# A nanobody at the active-site surface of thioredoxin

The surface around the active site of bacterial thioredoxin posed a mixed chemical problem. Prolines and aliphatic side chains lay beside exposed backbone groups and charged residues, so a binder had to cover nonpolar surface while compensating polar groups for any water it displaced.

The target sequence was: MVHINSEADFKIQVLDANKICLVDLFSNRCPPCKVLAPTISSLADRYAGKVTMCKVDVDQAPAVAQQYGVSAIPTVLIINNGKEIKRLIGLQPEPEYVAVLDKLVGEDKK

The starting nanobody was: QVQLVESGGGVVQAGGSLRLSCAASGSFDKILVMAWYRQAPGNVRRLVAAIDLIVRVINYEDSVRGRFTISRDNAENTVSLQMNSLKPEDTAIYYCNVKALDISRGGVLVSWGQGTQVTVSS

Structure prediction before any mutation:
């Protein structure tokens, strides 16, 4: 689990990283974000070594949310090699994230 | 979406007072948090004061406790920050922040004001 504290840190850890990143845009003052947290932890375990899980606190790093036009939280961005390929807005069940991530990671298992 | 209108910034001498105001409007189910943040040059944006309506708690940054008072007018969805005994260290851009529940948008709307400059001269 990677905690992003700034726009500069986001660039290094997500945009320049040449990997699949799941970016959880959240706040500590957001009840549905707290409900999602166990799902993000489960995904981090499930995709260890394949997908990097990142958390962005929109109260500390609002420029990241602004850059992606995110005004509602929680929002999960799936970023592959620095490009957003999917976003999931609001509280979603775990299978929705798994379906997206399995396509990206499991393309070899046709 | 939540629209925010900020007012009350300006230039003041050390020891003076200012009152910031922020009016929230738009489409949402209810307000969850109203807060003020500030950002000094070369620093990250930091919490100054917040009213958490979920747990009914008011929080202040340690450096402003006893000098600043956050308050809310529920009828107008307006949050204010009364800033007394101002110091040069309080110089910053002050941002209103509102979190509002909007079930149709899938969660919590986060909105920021455009910021208002507060300058405290010695």

Every structure and outcome here reflects a computational model's picture of the interface, and none was measured in a laboratory. Numbering is sequential along each chain and follows no antibody scheme. Each round applied one or more swaps to the baseline, the best design up to that point.

## CDR3 beside the target's Ser71 and Ile73

The first round changed the binder's valine 110 to alanine, in CDR3, and predicted affinity decreased sharply. Valine had rested against the target's Val58 and Ile73 while its backbone hydrogen-bonded to that of Ser71. The variant could not be placed reliably on the target. Alanine offered the same backbone groups, so a side chain reaching beyond a single methyl may have been needed to seat this segment.

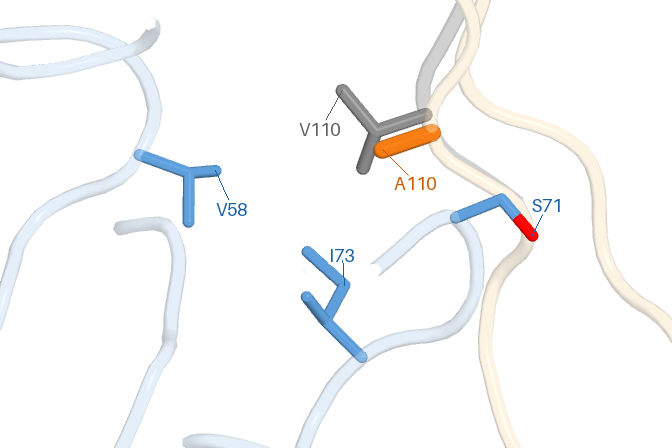
Valine 110 to alanine is shown near the target's Val58, Ser71 and Ile73, with the old side chain gray, the new one orange and target residues blue. Throughout, dashed lines are the polar contacts of just the one model drawn; a bond that most other predictions lack is treated as absent in the text.

## Around the target's Arg29 and Asp59

Swapping asparagine 97 to isoleucine, also in CDR3, brought a large decrease in predicted affinity. Asparagine had only grazed the target's Asp59, yet the variant had no dependable binding geometry. So faint a contact did not explain the loss.

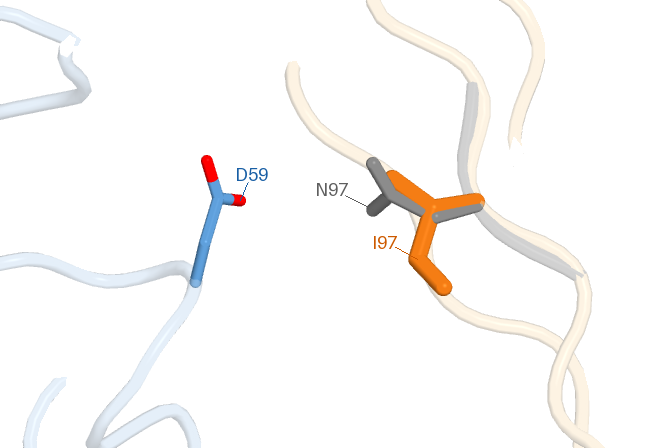
Asparagine 97 to isoleucine is overlaid on the earlier pose, beside the target's Asp59.

Predicted affinity decreased steeply when the next round changed CDR3 lysine 99 to threonine. Lysine had lain against the target's Arg29 and formed a salt bridge with Asp59. Short, neutral threonine could presumably replace neither its reach nor its charge, and the modelled complex became uncertain.

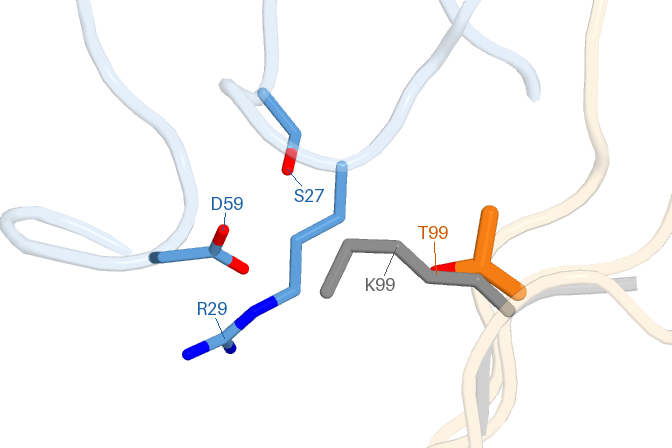
Lysine 99 to threonine appears with the target's Ser27, Arg29 and Asp59.

In CDR2, changing aspartate 52 to asparagine greatly decreased predicted affinity. Aspartate had made a salt bridge with the target's Arg29, whereas the variant yielded no trustworthy pose. Because the amide nearly preserved the shape, loss of charge was the likely cause. The starting design remained the baseline.

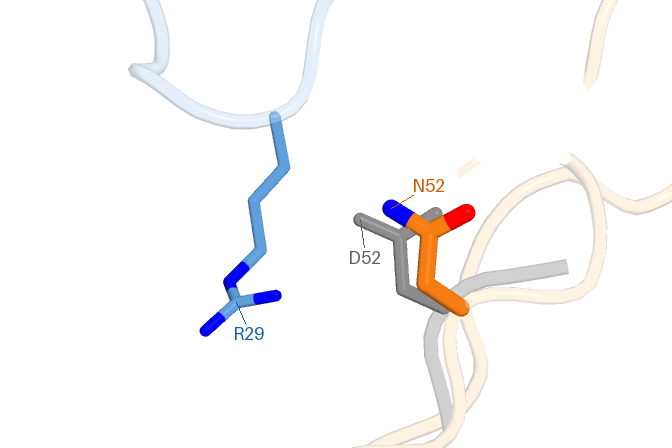
Aspartate 52 to asparagine is overlaid on the earlier pose, next to the target's Arg29.

## Along the CDR3 contact surface

Round five changed the binder's glycine 106 to asparagine, and predicted affinity increased. Glycine had merely skimmed the target's Pro74, Gly90 and Leu91. Asparagine settled against Leu91 and hydrogen-bonded to its backbone, including through a backbone-to-backbone pairing. Satisfying these exposed polar groups plausibly secured the loop, and Asn106 entered the baseline.

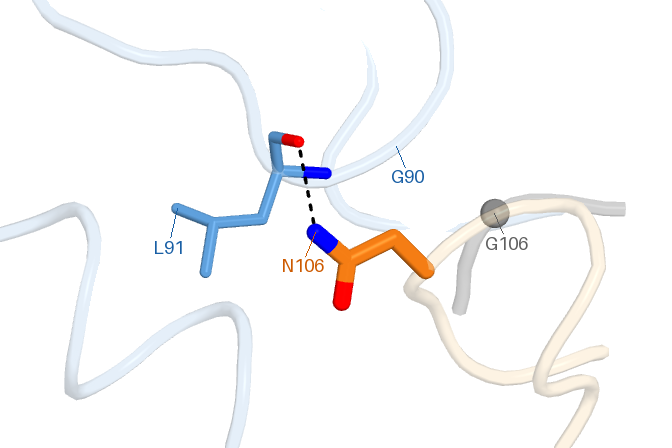
Glycine 106 to asparagine is drawn with the target's Gly90 and Leu91.

The next round combined lysine 99 to glutamate with leucine 109 to phenylalanine, giving a large decrease in predicted affinity. Lysine had touched the target's Ser27 and Arg29 and paired with Asp59, while leucine had covered Ala72. No reliable arrangement emerged for the variant. Repulsion between glutamate and Asp59 was plausible, but the effects of the swaps could not be separated.

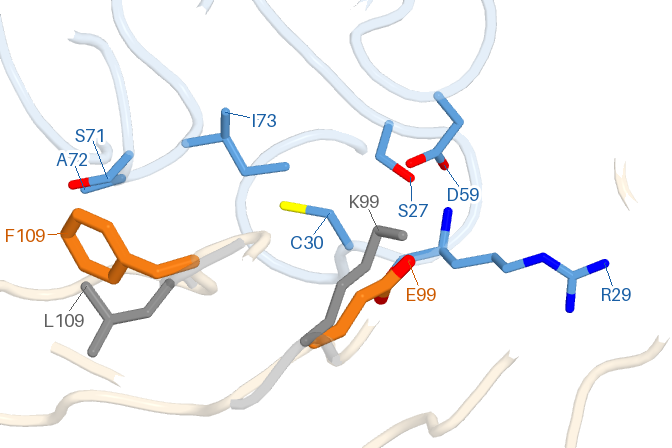
Lysine 99 to glutamate and leucine 109 to phenylalanine are overlaid on the earlier pose, near target residues including Arg29, Asp59 and Ala72.

Changing the binder's valine 108 to phenylalanine decreased predicted affinity. Valine had nestled among the target's Cys30, Pro32 and Ile73. Phenylalanine kept the backbone hydrogen bond to Ile73 but packed against Pro31 in place of that residue. Elsewhere, binder Arg105 reached target Ile89, and binder Asn106 lost a hydrogen bond to the backbone of target Leu91. The larger side chain apparently shifted the loop.

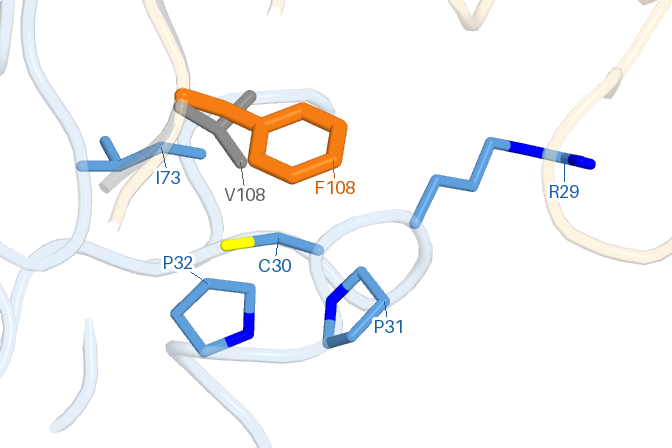
Valine 108 to phenylalanine is shown among the target's Cys30, Pro31, Pro32 and Ile73.

With the swap of lysine 99 to leucine, predicted affinity decreased sharply. Leucine still touched the target's Arg29 but gave up the Ser27 contact and the Asp59 salt bridge. Arg29 gained a hydrogen bond with the binder's Asn97 while losing its links to the binder's Asp52 and Asn59. Like the threonine result, this suggested that position 99 needed its positive charge.

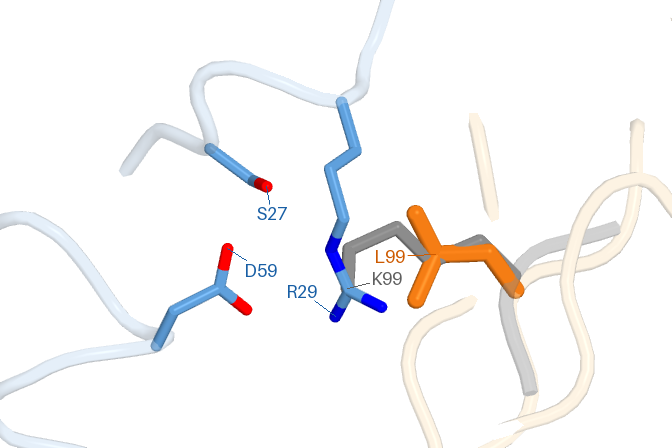
Lysine 99 to leucine appears beside the target's Ser27, Arg29 and Asp59.

Round nine changed valine 110 to aspartate and left predicted affinity about level. Aspartate retained the backbone bond to the target's Ser71 and the contact with Ile73, but lost Val58 and sat near the like-charged Asp59. The binder's Asp52 and Asn59 also lost their bonds to target Arg29. The contacts did not explain this tolerance, although reaching Ile73 may have distinguished aspartate from alanine. Valine stayed in the baseline.

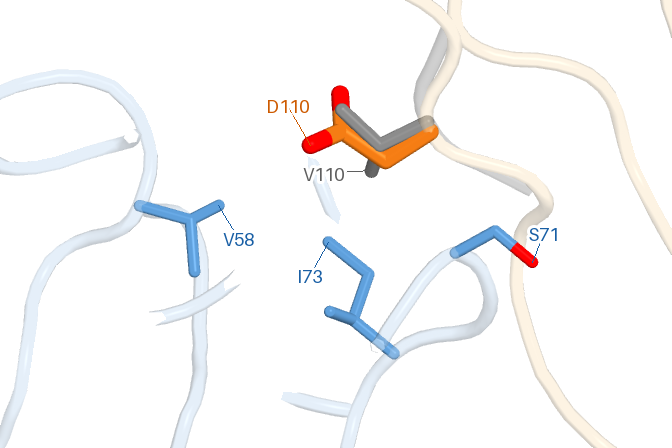
Valine 110 to aspartate is drawn with the target's Val58, Ser71 and Ile73.

A swap of the binder's glycine 107 to leucine increased predicted affinity. Glycine had only brushed the target's Pro32, Ile73 and Pro74, whereas leucine lay against Ala72 and Gly90. Target Arg29 gained packing from binder Asp52 but lost contacts with binder Asn59 and Lys99, and binder Tyr37 no longer leaned on target Asp59. The newly covered surface probably outweighed those losses, and Leu107 was carried forward.

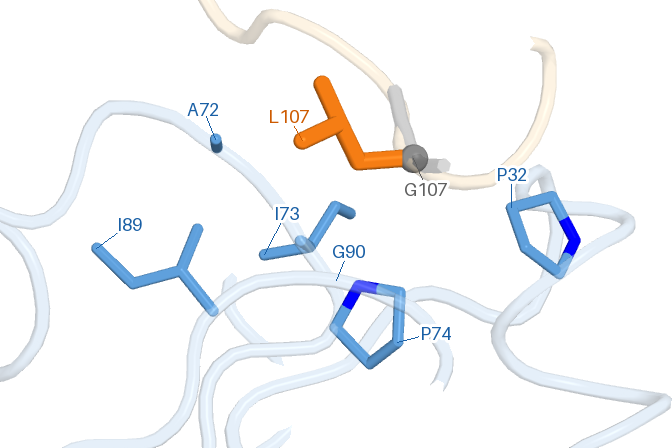
Glycine 107 to leucine is shown with the target's Pro32, Ala72, Ile73, Pro74, Ile89 and Gly90.

## The CDR1 and CDR2 margins

Changing phenylalanine 28 to tyrosine, in CDR1, made little difference to predicted affinity. Neither ring held a lasting contact with the target, so the added hydroxyl presumably found no partner there.

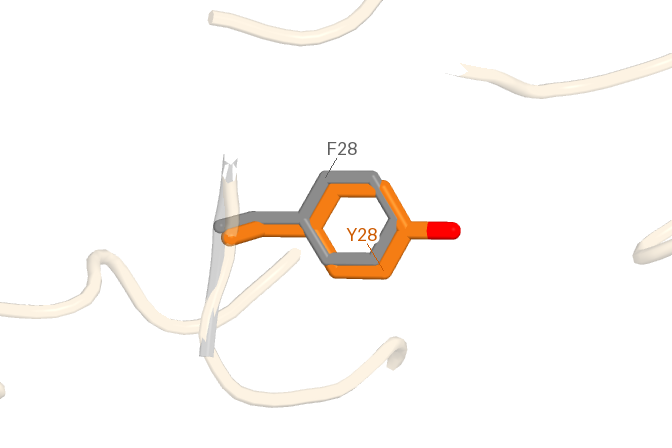
Phenylalanine 28 to tyrosine is shown with no target residue close enough to draw.

Predicted affinity held steady when phenylalanine 28 to tyrosine was paired with isoleucine 54 to threonine, in CDR2. Position 28 again made no lasting contact. Isoleucine had touched the target's Pro31 and threonine did not, suggesting that this contact contributed little. Neither swap was kept.

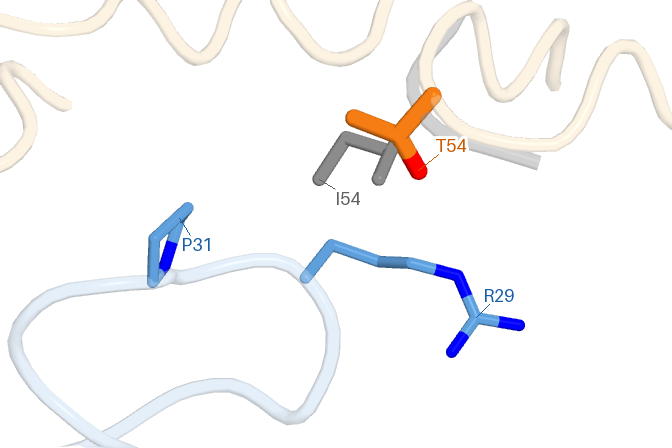
Isoleucine 54 to threonine appears near the target's Arg29 and Pro31.

## The middle of CDR3 and the outer part of CDR2

Round thirteen changed CDR3 leucine 107 to tyrosine, and predicted affinity decreased. Tyrosine preserved the contacts with the target's Ala72 and Gly90 and added Ile89, so the contacts alone did not account for the decline. A rigid ring with a polar tip may have suited this patch less well than an aliphatic chain.

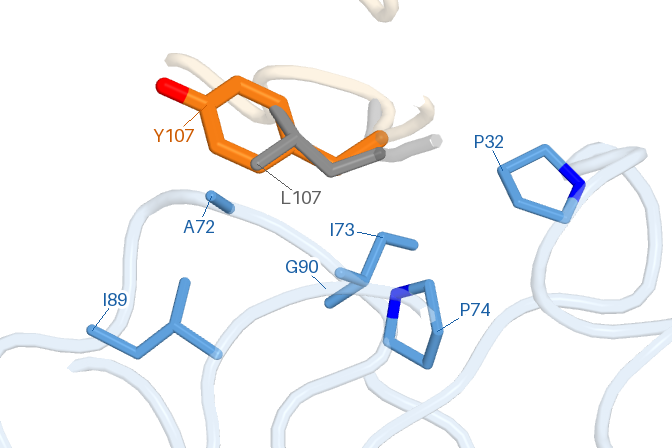
Leucine 107 to tyrosine is drawn against target residues including Ala72, Ile89 and Gly90.

In CDR2, valine 55 to threonine together with arginine 56 to glycine produced an increase in predicted affinity. Neither position touched the target consistently, before or after, although the binder's framework residue Tyr37 gained a hydrogen bond to the backbone of target Asp59. The effect was presumably indirect and could not be assigned to either swap. Both joined the baseline.

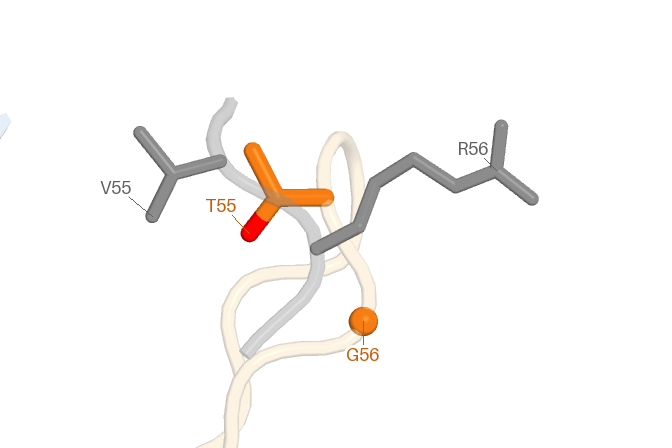
Valine 55 to threonine and arginine 56 to glycine are shown with no target residue near enough to draw.

Swapping CDR3 leucine 107 to methionine left predicted affinity essentially unchanged. Methionine covered the target's Ala72 and Gly90, as leucine had, and also reached Ile89. A flexible nonpolar chain thus seemed acceptable, with no evident benefit from the extra contact. Leucine was retained.

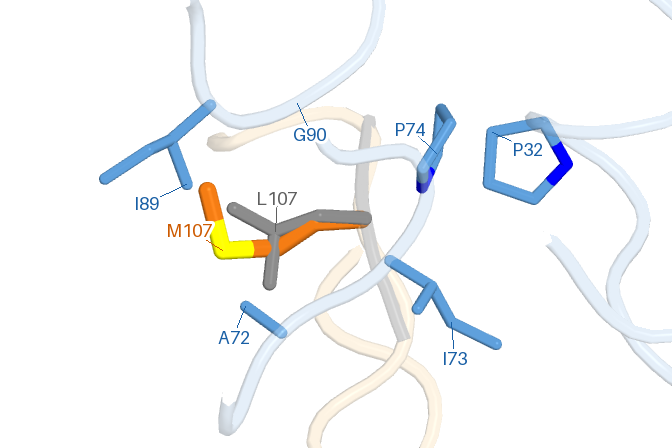
Leucine 107 to methionine appears with target residues including Ala72, Ile89 and Gly90.

When CDR3 valine 108 was changed to isoleucine, predicted affinity decreased greatly. Isoleucine kept valine's contacts with the target's Cys30, Pro32 and Ile73 and added Pro31. However, binder Asn106 lost its backbone pairing with target Leu91, and binder Leu107 traded target Gly90 for Ile89. As with phenylalanine, extra bulk seemed to displace neighboring residues, though size alone could not explain why isoleucine cost more. The swap was dropped.

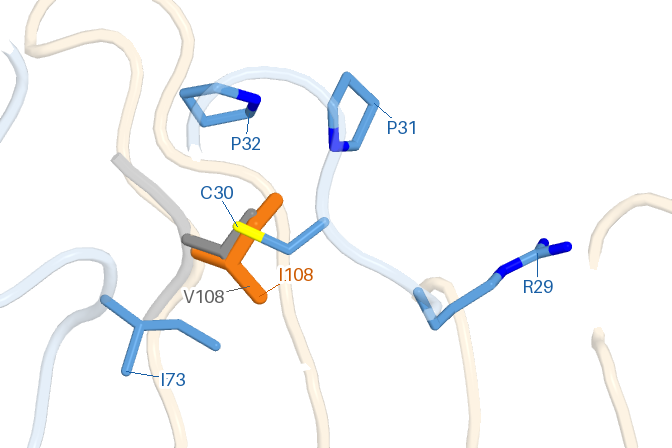
Valine 108 to isoleucine is shown among the target's Cys30, Pro31, Pro32 and Ile73.

## The interface as a whole

The best design carried Thr55, Gly56, Asn106 and Leu107, and its predicted affinity had increased greatly over the start, with a confidently modelled interface.

Its sequence was: QVQLVESGGGVVQAGGSLRLSCAASGSFDKILVMAWYRQAPGNVRRLVAAIDLITGVINYEDSVRGRFTISRDNAENTVSLQMNSLKPEDTAIYYCNVKALDISRNLVLVSWGQGTQVTVSS

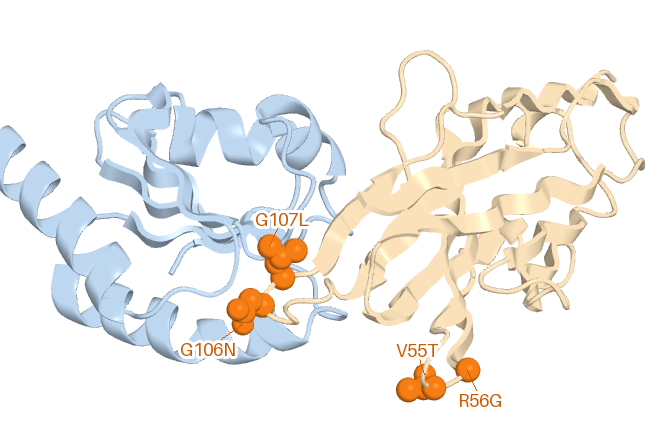
The final complex is shown with the target pale blue, the binder pale orange and the side chains that differ from the start as orange spheres.

The predictions favored a binder that complemented the target's charges, with aspartate at 52 facing Arg29 and lysine at 99 facing Asp59. They also favored pairing the backbone of binder positions 106, 108 and 110 with that of the target's Leu91, Ile73 and Ser71, respectively. Along this stretch, the preferred side chains were asparagine at 106, a flexible nonpolar leucine or methionine at 107, compact valine at 108, and valine at 110, where aspartate was also tolerated. Away from direct contact, Thr55 and Gly56 were favored as a pair.

The predictions argued against neutralizing binder position 52 or 99, replacing Asn97 with isoleucine, trimming 110 to alanine, placing tyrosine at 107 or enlarging 108. Side chains that simply touched more of the target were not reliably preferred, especially when neighboring hydrogen bonds were lost.